# Fitting a nanobody to an exposed strand on a glycosyltransferase

An exposed β-strand offers a binder backbone hydrogen bonds, but the side chains around it need partners too. On this bacterial glycosyltransferase family 2 protein, they mix arginines, aromatic rings and small hydrophobic groups, with helices close by. How should one nanobody loop divide itself between charge and grease?

The target: MRGNLSVGVIVSTYNSPAYLARVLEGYRLQSRYPDELIVADDGSGPETAQVVEEFAARAPFPVRHVWHEDNGFRLAEIRNRAIARAESDYLIFTDGDCVPHPCFVADHARAFRPGSFVTGKRMLVGKDLSPTFLWKGFAGALASCLTGGLSGGHHLVRLPWYNPGKKGIRGLRGCNIAVARADLLEINGFNEQIVGWGREDSELVGRLFALGRSRRETPFSAIVFHLWHPENSRASLEENDRLLKESLESGSYRCPCGIVKE

The starting nanobody: QVQLQESGGGLVQSGGSLRLSCAASRNLLLFKEMGWYRQAPGNQRELVASITRGGRLNYVDSVKGRFTISRDIAENTVYLQMNSLNPEDTAVYYCKGIIKGPYEISWYWGKGTQVTVSS

In silico complex, binder last:
């Protein structure tokens, strides 16, 4: 059921058109449609654009495809471009390899509270199941857990319980974070100095804590199914850990190298 | 802030006519293409007619000769004139607009207007 809160979904992607098509189909099948969906494209080729165009023809809500030129792994930057175009009150960040549970958007809307941000969980889809994975109901998902095709089966249990006031960044999944748009603008979005894989989500959450926001965790709702892919390069992790440490030590919530360059 | 608002739907007898309007909150020439889609109960949304920024028209075969898409740029409004209606034309009709920029493309929909054709 849709309340006063408008909900936008920002789906990040890079050159994974088959996975993206499956993820986007999950949004066409939501129990509650998002008020907008933005594909934040980190510089994919034309096959990705075709997937988004075909989806947009069938989606019963506004769709936007936002991109920049292919110049390395720049997730923070493309997410900021998407935030700048977004119009919804509440923005959910997820990935183009994370298939949403049918209640994903509704669950996020229900979990939201003023003064908070929401961090959800993911179940992992095995390599062999990933090319054909679809949500086929609880029984099908349970069967996949029993055969080893899905991990994290305790997240299949649906309960109206939230972990309010969770401290720190442990257990954070960058593919399942939702933040009020006003708060994202106040902290100036993601820190664009963070390039390459890792820590852009932790750095954002640290600044949300500095803004005085509380973390609400959703272990039994708002679930995504993360399709298998080879591990990302960790070459940037040492530098990104340094940037994260600097941000946390500053105590400042507003990033100078974010949506607006200051 | 792009908004599309349809109007002009209603109940009409077979053989009758209706004119649908889609008021856009922005200049029509910002849209690469605008069009009308329809969705009958239990079916997927399907194209009915479209008009490009340059004025090129496109129609699905089932409506050729009966429906006319047009626009009034000064009024930021796209029209669908529907003549010789039959019960198979019964559906919710949606206005769609496409805006394309150098690093962005956006697809917008109106909320729809019901057209019911009685036998």
């Amino acid at each position: 059921m849709r309340g006063n809160l408008s909900v936008g979904v920002i789906v990040s992607t890079y050159n994974s058109p088959a996975y993206l098509a499956r993820v986007l189909e999950g949004y066409r099948l939501q129990s509650r449609y998002p008020d907008e969906l933005i594909v934040a494209d980190d510089g994919s080729g034309p096959e990705t654009a075709q997937v988004v165009e075909e989806f947009a023809a069938r989606a019963p809500f506004p769709v936007r495809h936002v991109w920049h030129e292919d110049n390395g792994f720049r997730l923070a930057e493309i997410r900021n471009r998407a935030i700048a175009r977004a119009e919804s009150d509440y923005l959910i960040f997820t990935d183009g390899d994370c298939v949403p549970h049918p209640c994903f958007v509704a669950d996020h809307a229900r979990a939201f509270r003023p003064g908070s941000f929401v961090t959800g969980k993911r179940m992992l889809v095995g390599k062999d199941l990933s090319p054909t994975f679809l949500w086929k109901g609880f029984a099908g998902a349970l069967a996949s857990c029993l055969t080893g095709g899905l991990s994290g089966g305790h997240h299949l249990v649906r309960l109206p319980w939230y972990n309010p006031g969770k401290k720190g960044i442990r257990g954070l999944r960058g593919c399942n974070i939702a933040v009020a748009r006003a708060d994202l603008l106040e902290i100036n979005g993601f820190n664009e100095q963070i390039v390459g894989w890792g820590r852009e989500d932790s750095e954002l959450v640290g600044r949300l804590f500095a803004l005085g926001r509380s973390r609400r965790e959703t272990p039994f709702s708002a679930i995504v199914f993360h399709l298998w892919h080879p591990e990302n390069s960790r070459a940037s992790l040492e530098e990104n850990d340094r940037l994260l440490k600097e941000s946390l030590e500053s105590g400042s919530y507003r990033c100078p190298c974010g949506i607006v360059k200051e | 802030q792009v908004q599309l608002q349809e109007s002009g739907g209603g109940l009409v007898q077979s053989g009758g006519s209706l004119r649908l309007s889609c008021a856009a909150s922005r200049n029509l020439l910002l849209f690469k293409e605008m069009g009308w889609y329809r969705q009958a109960p239990g079916n997927q949304r399907e194209l009915v007619a479209s008009i490009t920024r340059g004025g090129r028209l496109n129609y699905v075969d089932s409506v050729k000769g009966r429906f006319t898409i047009s626009r009034d740029i000064a009024e930021n409004t796209v029209y669908l004139q529907m003549n010789s209606l039959n019960p198979e034309d019964t559906a919710v009709y949606y206005c769609k607009g496409i805006i394309k920029g150098p690093y962005e493309i956006s697809w917008y929909w109106g909320k729809g207007t019901q057209v019911t054709v009685s036998s």

The nanobody's CDR3 pairs with target strand V63 to W67. Numbering is sequential along each chain, with no antibody scheme. All structures and effects here come from computation, not experiment. Each mutant is built on the incumbent, the best design so far, and substitutions always belong to the binder.

## K96R and E104W

In CDR3, K96 grazes target A56 and A57, while E104 lies on target V66 and forms salt bridges with R64 and R85. Should we worry that K96R and E104W might wreck binding?

No, they are predicted to enhance it, and both carry forward. R96 makes no steady contact, while W104 rests on V66 and R85. Covering that surface may outweigh the lost salt bridges, though the substitutions are not separated here.

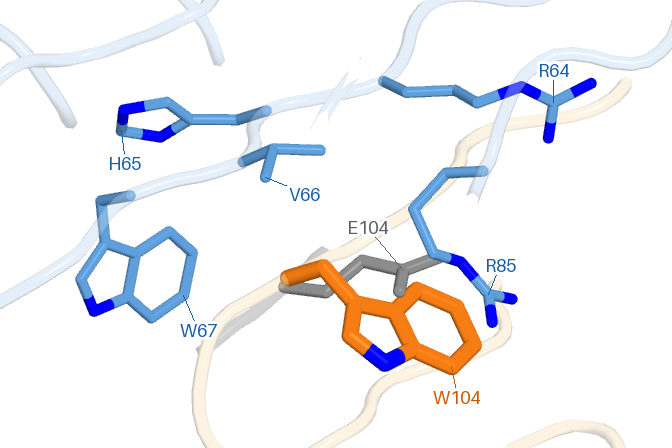
E104W beside target R64, V66 and R85, with the old side chain gray, the new one orange and target residues blue. Each close-up shows one of several predicted models, with close polar atoms joined by dashes; the text follows the consensus of the predictions, so the two can differ.

## I105L and Y108Q

I105 pairs backbones with target H65 and packs against it; Y108 lies on target R64 and hydrogen-bonds to it. Might this mutant bind more poorly?

Yes, far poorer binding is expected. L105 keeps only the backbone bond, and Q108 merely brushes P62 and R64. Either loss of packing could be responsible.

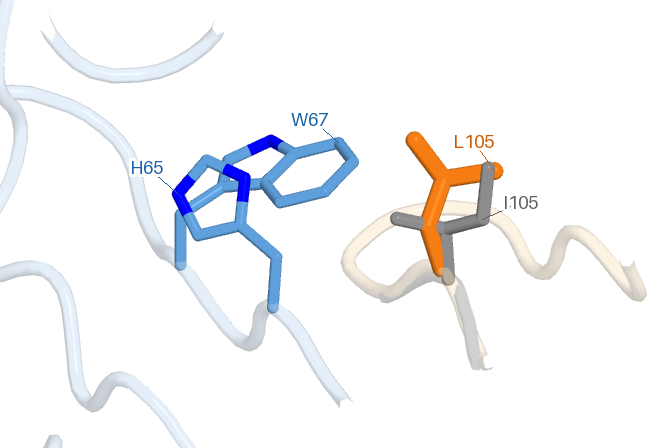
I105L beside target H65 and W67.

## W104F and I105F

W104 covers target V66 and R85, and I105 sits against H65. Does phenylalanine at both positions damage the interface?

Yes, binding likely suffers badly. No reliable pose emerges, so contacts cannot tell us why.

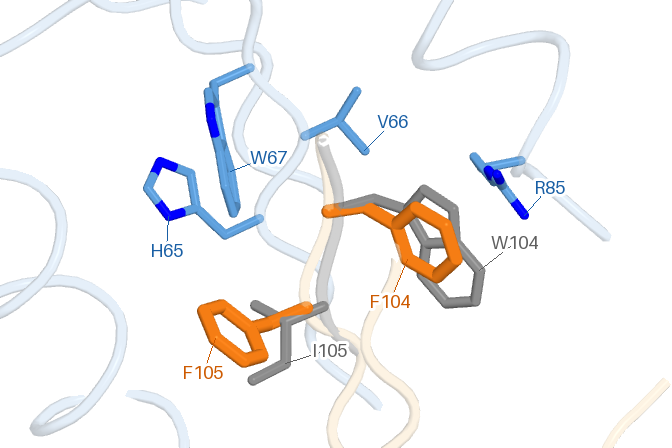
W104F and I105F near target H65, V66, W67 and R85.

## Y108R

Y108 leans on target R64 and hydrogen-bonds to it. How should Y108R rank against the incumbent?

About level in predicted binding, so the incumbent stays. R108 gains a salt bridge with target E87 but brings positive charge close to R64. The two effects may cancel.

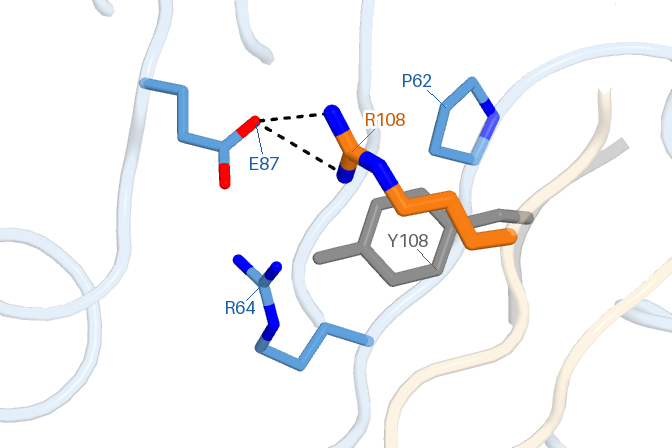
Y108R among target P62, R64 and E87.

## Y103F and Y108A

Y103 pairs backbones with target W67, packs against W67 and E69, and hydrogen-bonds to E69. Y108 still rests on R64. Is this pair cause for concern?

Yes, binding is predicted to worsen. F103 keeps the packing and backbone bond but loses the bond to E69. A108 has no lasting contact, and binder S106 loses its hydrogen bond to R64. Uncovering R64 plausibly contributes.

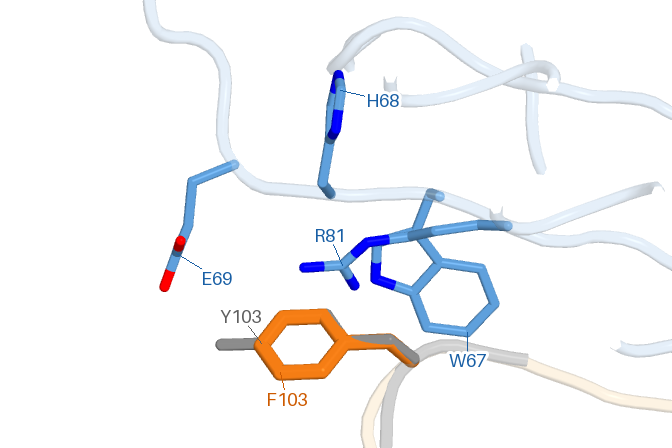
Y103F near target W67, E69 and R81.

## I105S and S106A

I105 packs against target H65, while S106 touches R64 and hydrogen-bonds to it. Would we expect weaker binding from these smaller residues?

Yes, much weaker in the model. S105 retains the backbone bond without the packing, and A106 touches R64 without a hydrogen bond. Strand pairing alone seems insufficient.

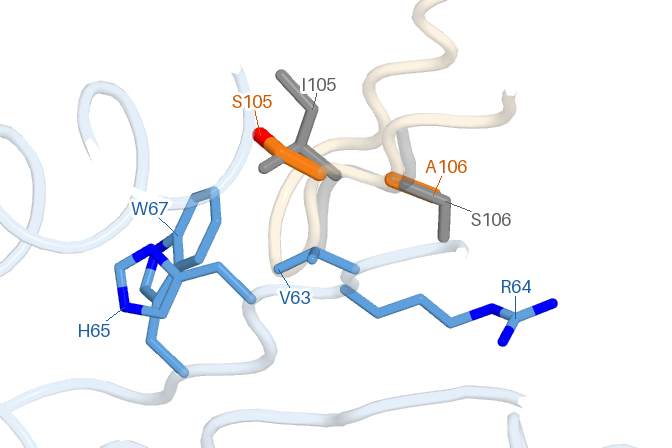
I105S and S106A beside target R64, H65 and W67.

## Y103Q and S106D

Y103 contacts target W67 and E69, and S106 offers its hydroxyl to R64. Do Y103Q and S106D harm the interface?

No, they likely benefit binding, and this mutant becomes the incumbent. Q103 holds on to W67 and trades E69 for a hydrogen bond to target R81. D106 forms salt bridges with R64 and R85, the partners E104 once had. These polar gains probably outweigh the packing that binder I105 loses on H65.

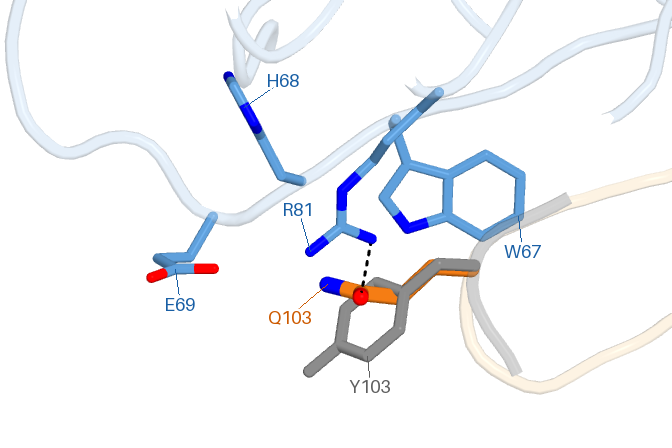
Y103Q near target W67, E69 and R81.

## Y108W

Y108 still packs and hydrogen-bonds against target R64. Where does Y108W stand relative to the incumbent?

Above it in predicted binding, so it is kept. W108 gives up the hydrogen bond but spans target P62 and R64, while binder W107 loses contact with H65. A broad ring seems more useful here than a hydroxyl.

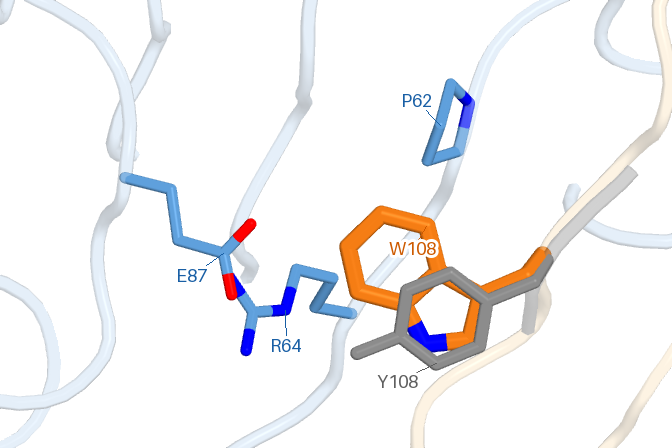
Y108W beside target P62, R64 and E87.

## W104L, W107I and W108S

W104 covers target V66 and R85, and W108 covers P62 and R64. W107 pairs backbones with target V63 and nestles among V52, E53, A56 and V63. Could replacing these tryptophans ruin binding?

Yes, the prediction is far worse, with no trustworthy pose. Losing so much aromatic surface is a plausible cause, but no single position can be blamed.

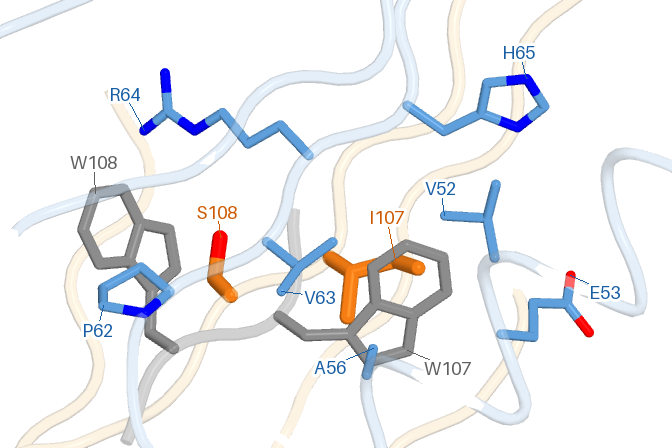
W107I and W108S near target V52, E53, A56, P62, V63 and R64.

## Q103Y and D106S

Q103 contacts target W67 and R81, and D106 bridges R64 and R85. Might restoring the original residues, now alongside W108, weaken binding?

Yes, a large drop is expected. Y103 touches E69 again, but the R81 bond and both salt bridges vanish. Binder I105 also slips off target W67, and framework Q44 off target R58. The Q103 and D106 pair appears important, though their shares remain unknown.

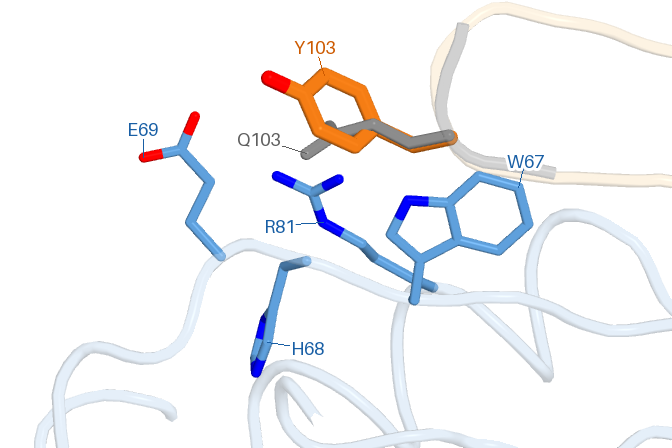
Q103Y near target W67, E69 and R81.

## L30R, L57I and W107Y

Binder L30 in CDR1 and L57 in CDR2 have no steady target contact. W107 sits between the target's V63 and its helix residues V52, E53 and A56. Does this trio hurt the interface?

No, binding likely improves, and all three carry forward. R30 and I57 also make no lasting contact. Y107 loses V52 but keeps the other partners, while binder I105 regains H65 and Q44 leaves R58. The smaller ring may let the loop settle better, but the contacts do not establish that.

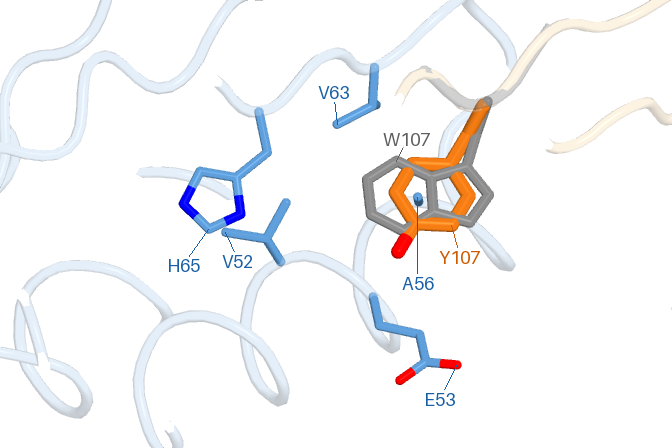
W107Y among target V52, E53, A56, V63 and H65.

## R96A, D106F and Y107R

R96 now touches target A57, D106 pairs with R64 and R85, and Y107 lies against E53, A56 and V63. How does this mutant compare with the incumbent?

Its predicted binding falls far below, and its placement is uncertain. Removing the acid and putting a charge on a partly hydrophobic patch could both hurt.

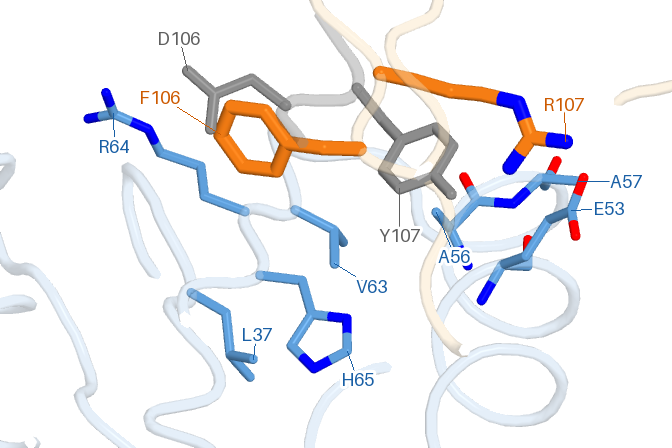
D106F and Y107R, laid onto the earlier design's pose, near target E53, A56, V63 and R64.

## P102V and I105D

P102 only skims target W67, while I105 packs against H65 and W67. Should these substitutions worry us?

Yes, binding is predicted to worsen sharply, and no dependable pose is found. Aspartate may be a poor match for those rings, and losing proline may loosen the loop.

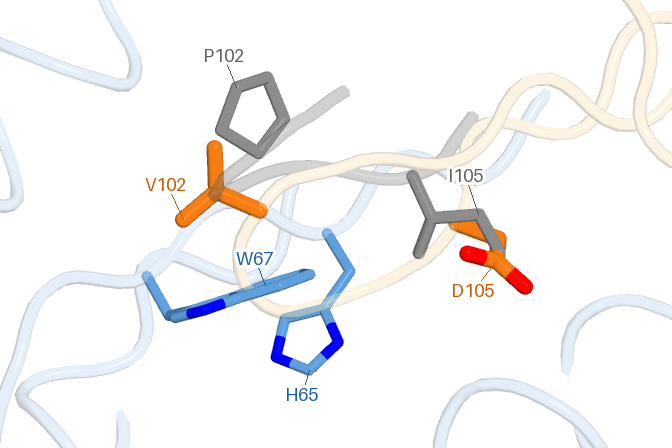
P102V and I105D, laid onto the earlier design's pose, beside target H65 and W67.

## W104E

W104 rests on target V66 and R85. Would the original glutamate bind more poorly in this setting?

Yes, much poorer binding is expected. E104 touches both residues and forms a salt bridge with R85, but binder D106 loses its own bridge to that arginine. The acids probably compete, whereas tryptophan adds surface without disturbing D106.

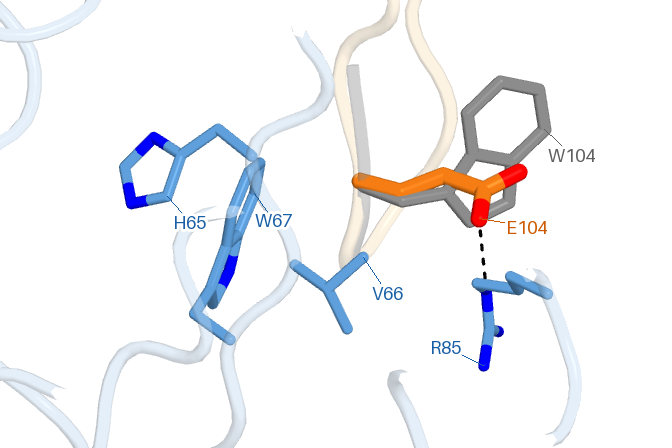
W104E beside target V66 and R85.

## What this target wants

The best design is the incumbent produced by L30R, L57I and W107Y: QVQLQESGGGLVQSGGSLRLSCAASRNLLRFKEMGWYRQAPGNQRELVASITRGGRINYVDSVKGRFTISRDIAENTVYLQMNSLNPEDTAVYYCRGIIKGPQWIDYWWGKGTQVTVSS

It is predicted to bind far better than the start, with a confidently modelled interface.

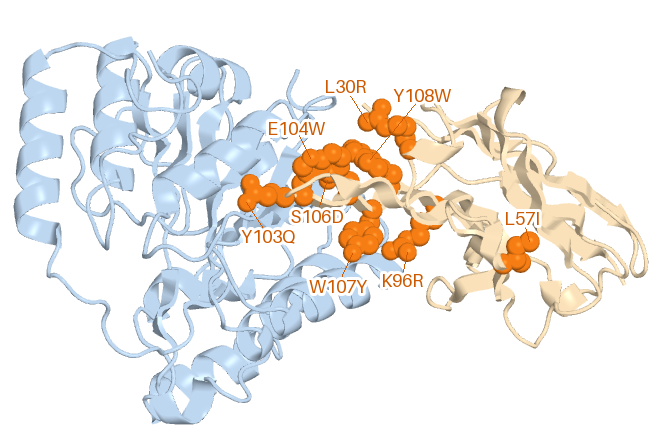
The final complex, with the target pale blue, the binder pale orange and side chains that differ from the start as orange spheres.

The predictions favor a CDR3 whose positions 103, 105 and 107 pair backbones with target W67, H65 and V63. Around that spine, they favor tryptophan at 104 over V66 and R85, tryptophan at 108 over P62 and R64, and tyrosine or tryptophan at 107 against the helix. Isoleucine suits 105, although its replacements were only tested alongside other changes.

For polar contacts, they favor glutamine at 103 reaching R81, together with aspartate at 106 engaging R64 and R85. They disfavor a second acid at 104, small side chains at 105 or 108, and stripping out the aromatics. Even beside the target's arginines, an extra charge is not automatically a predicted gain.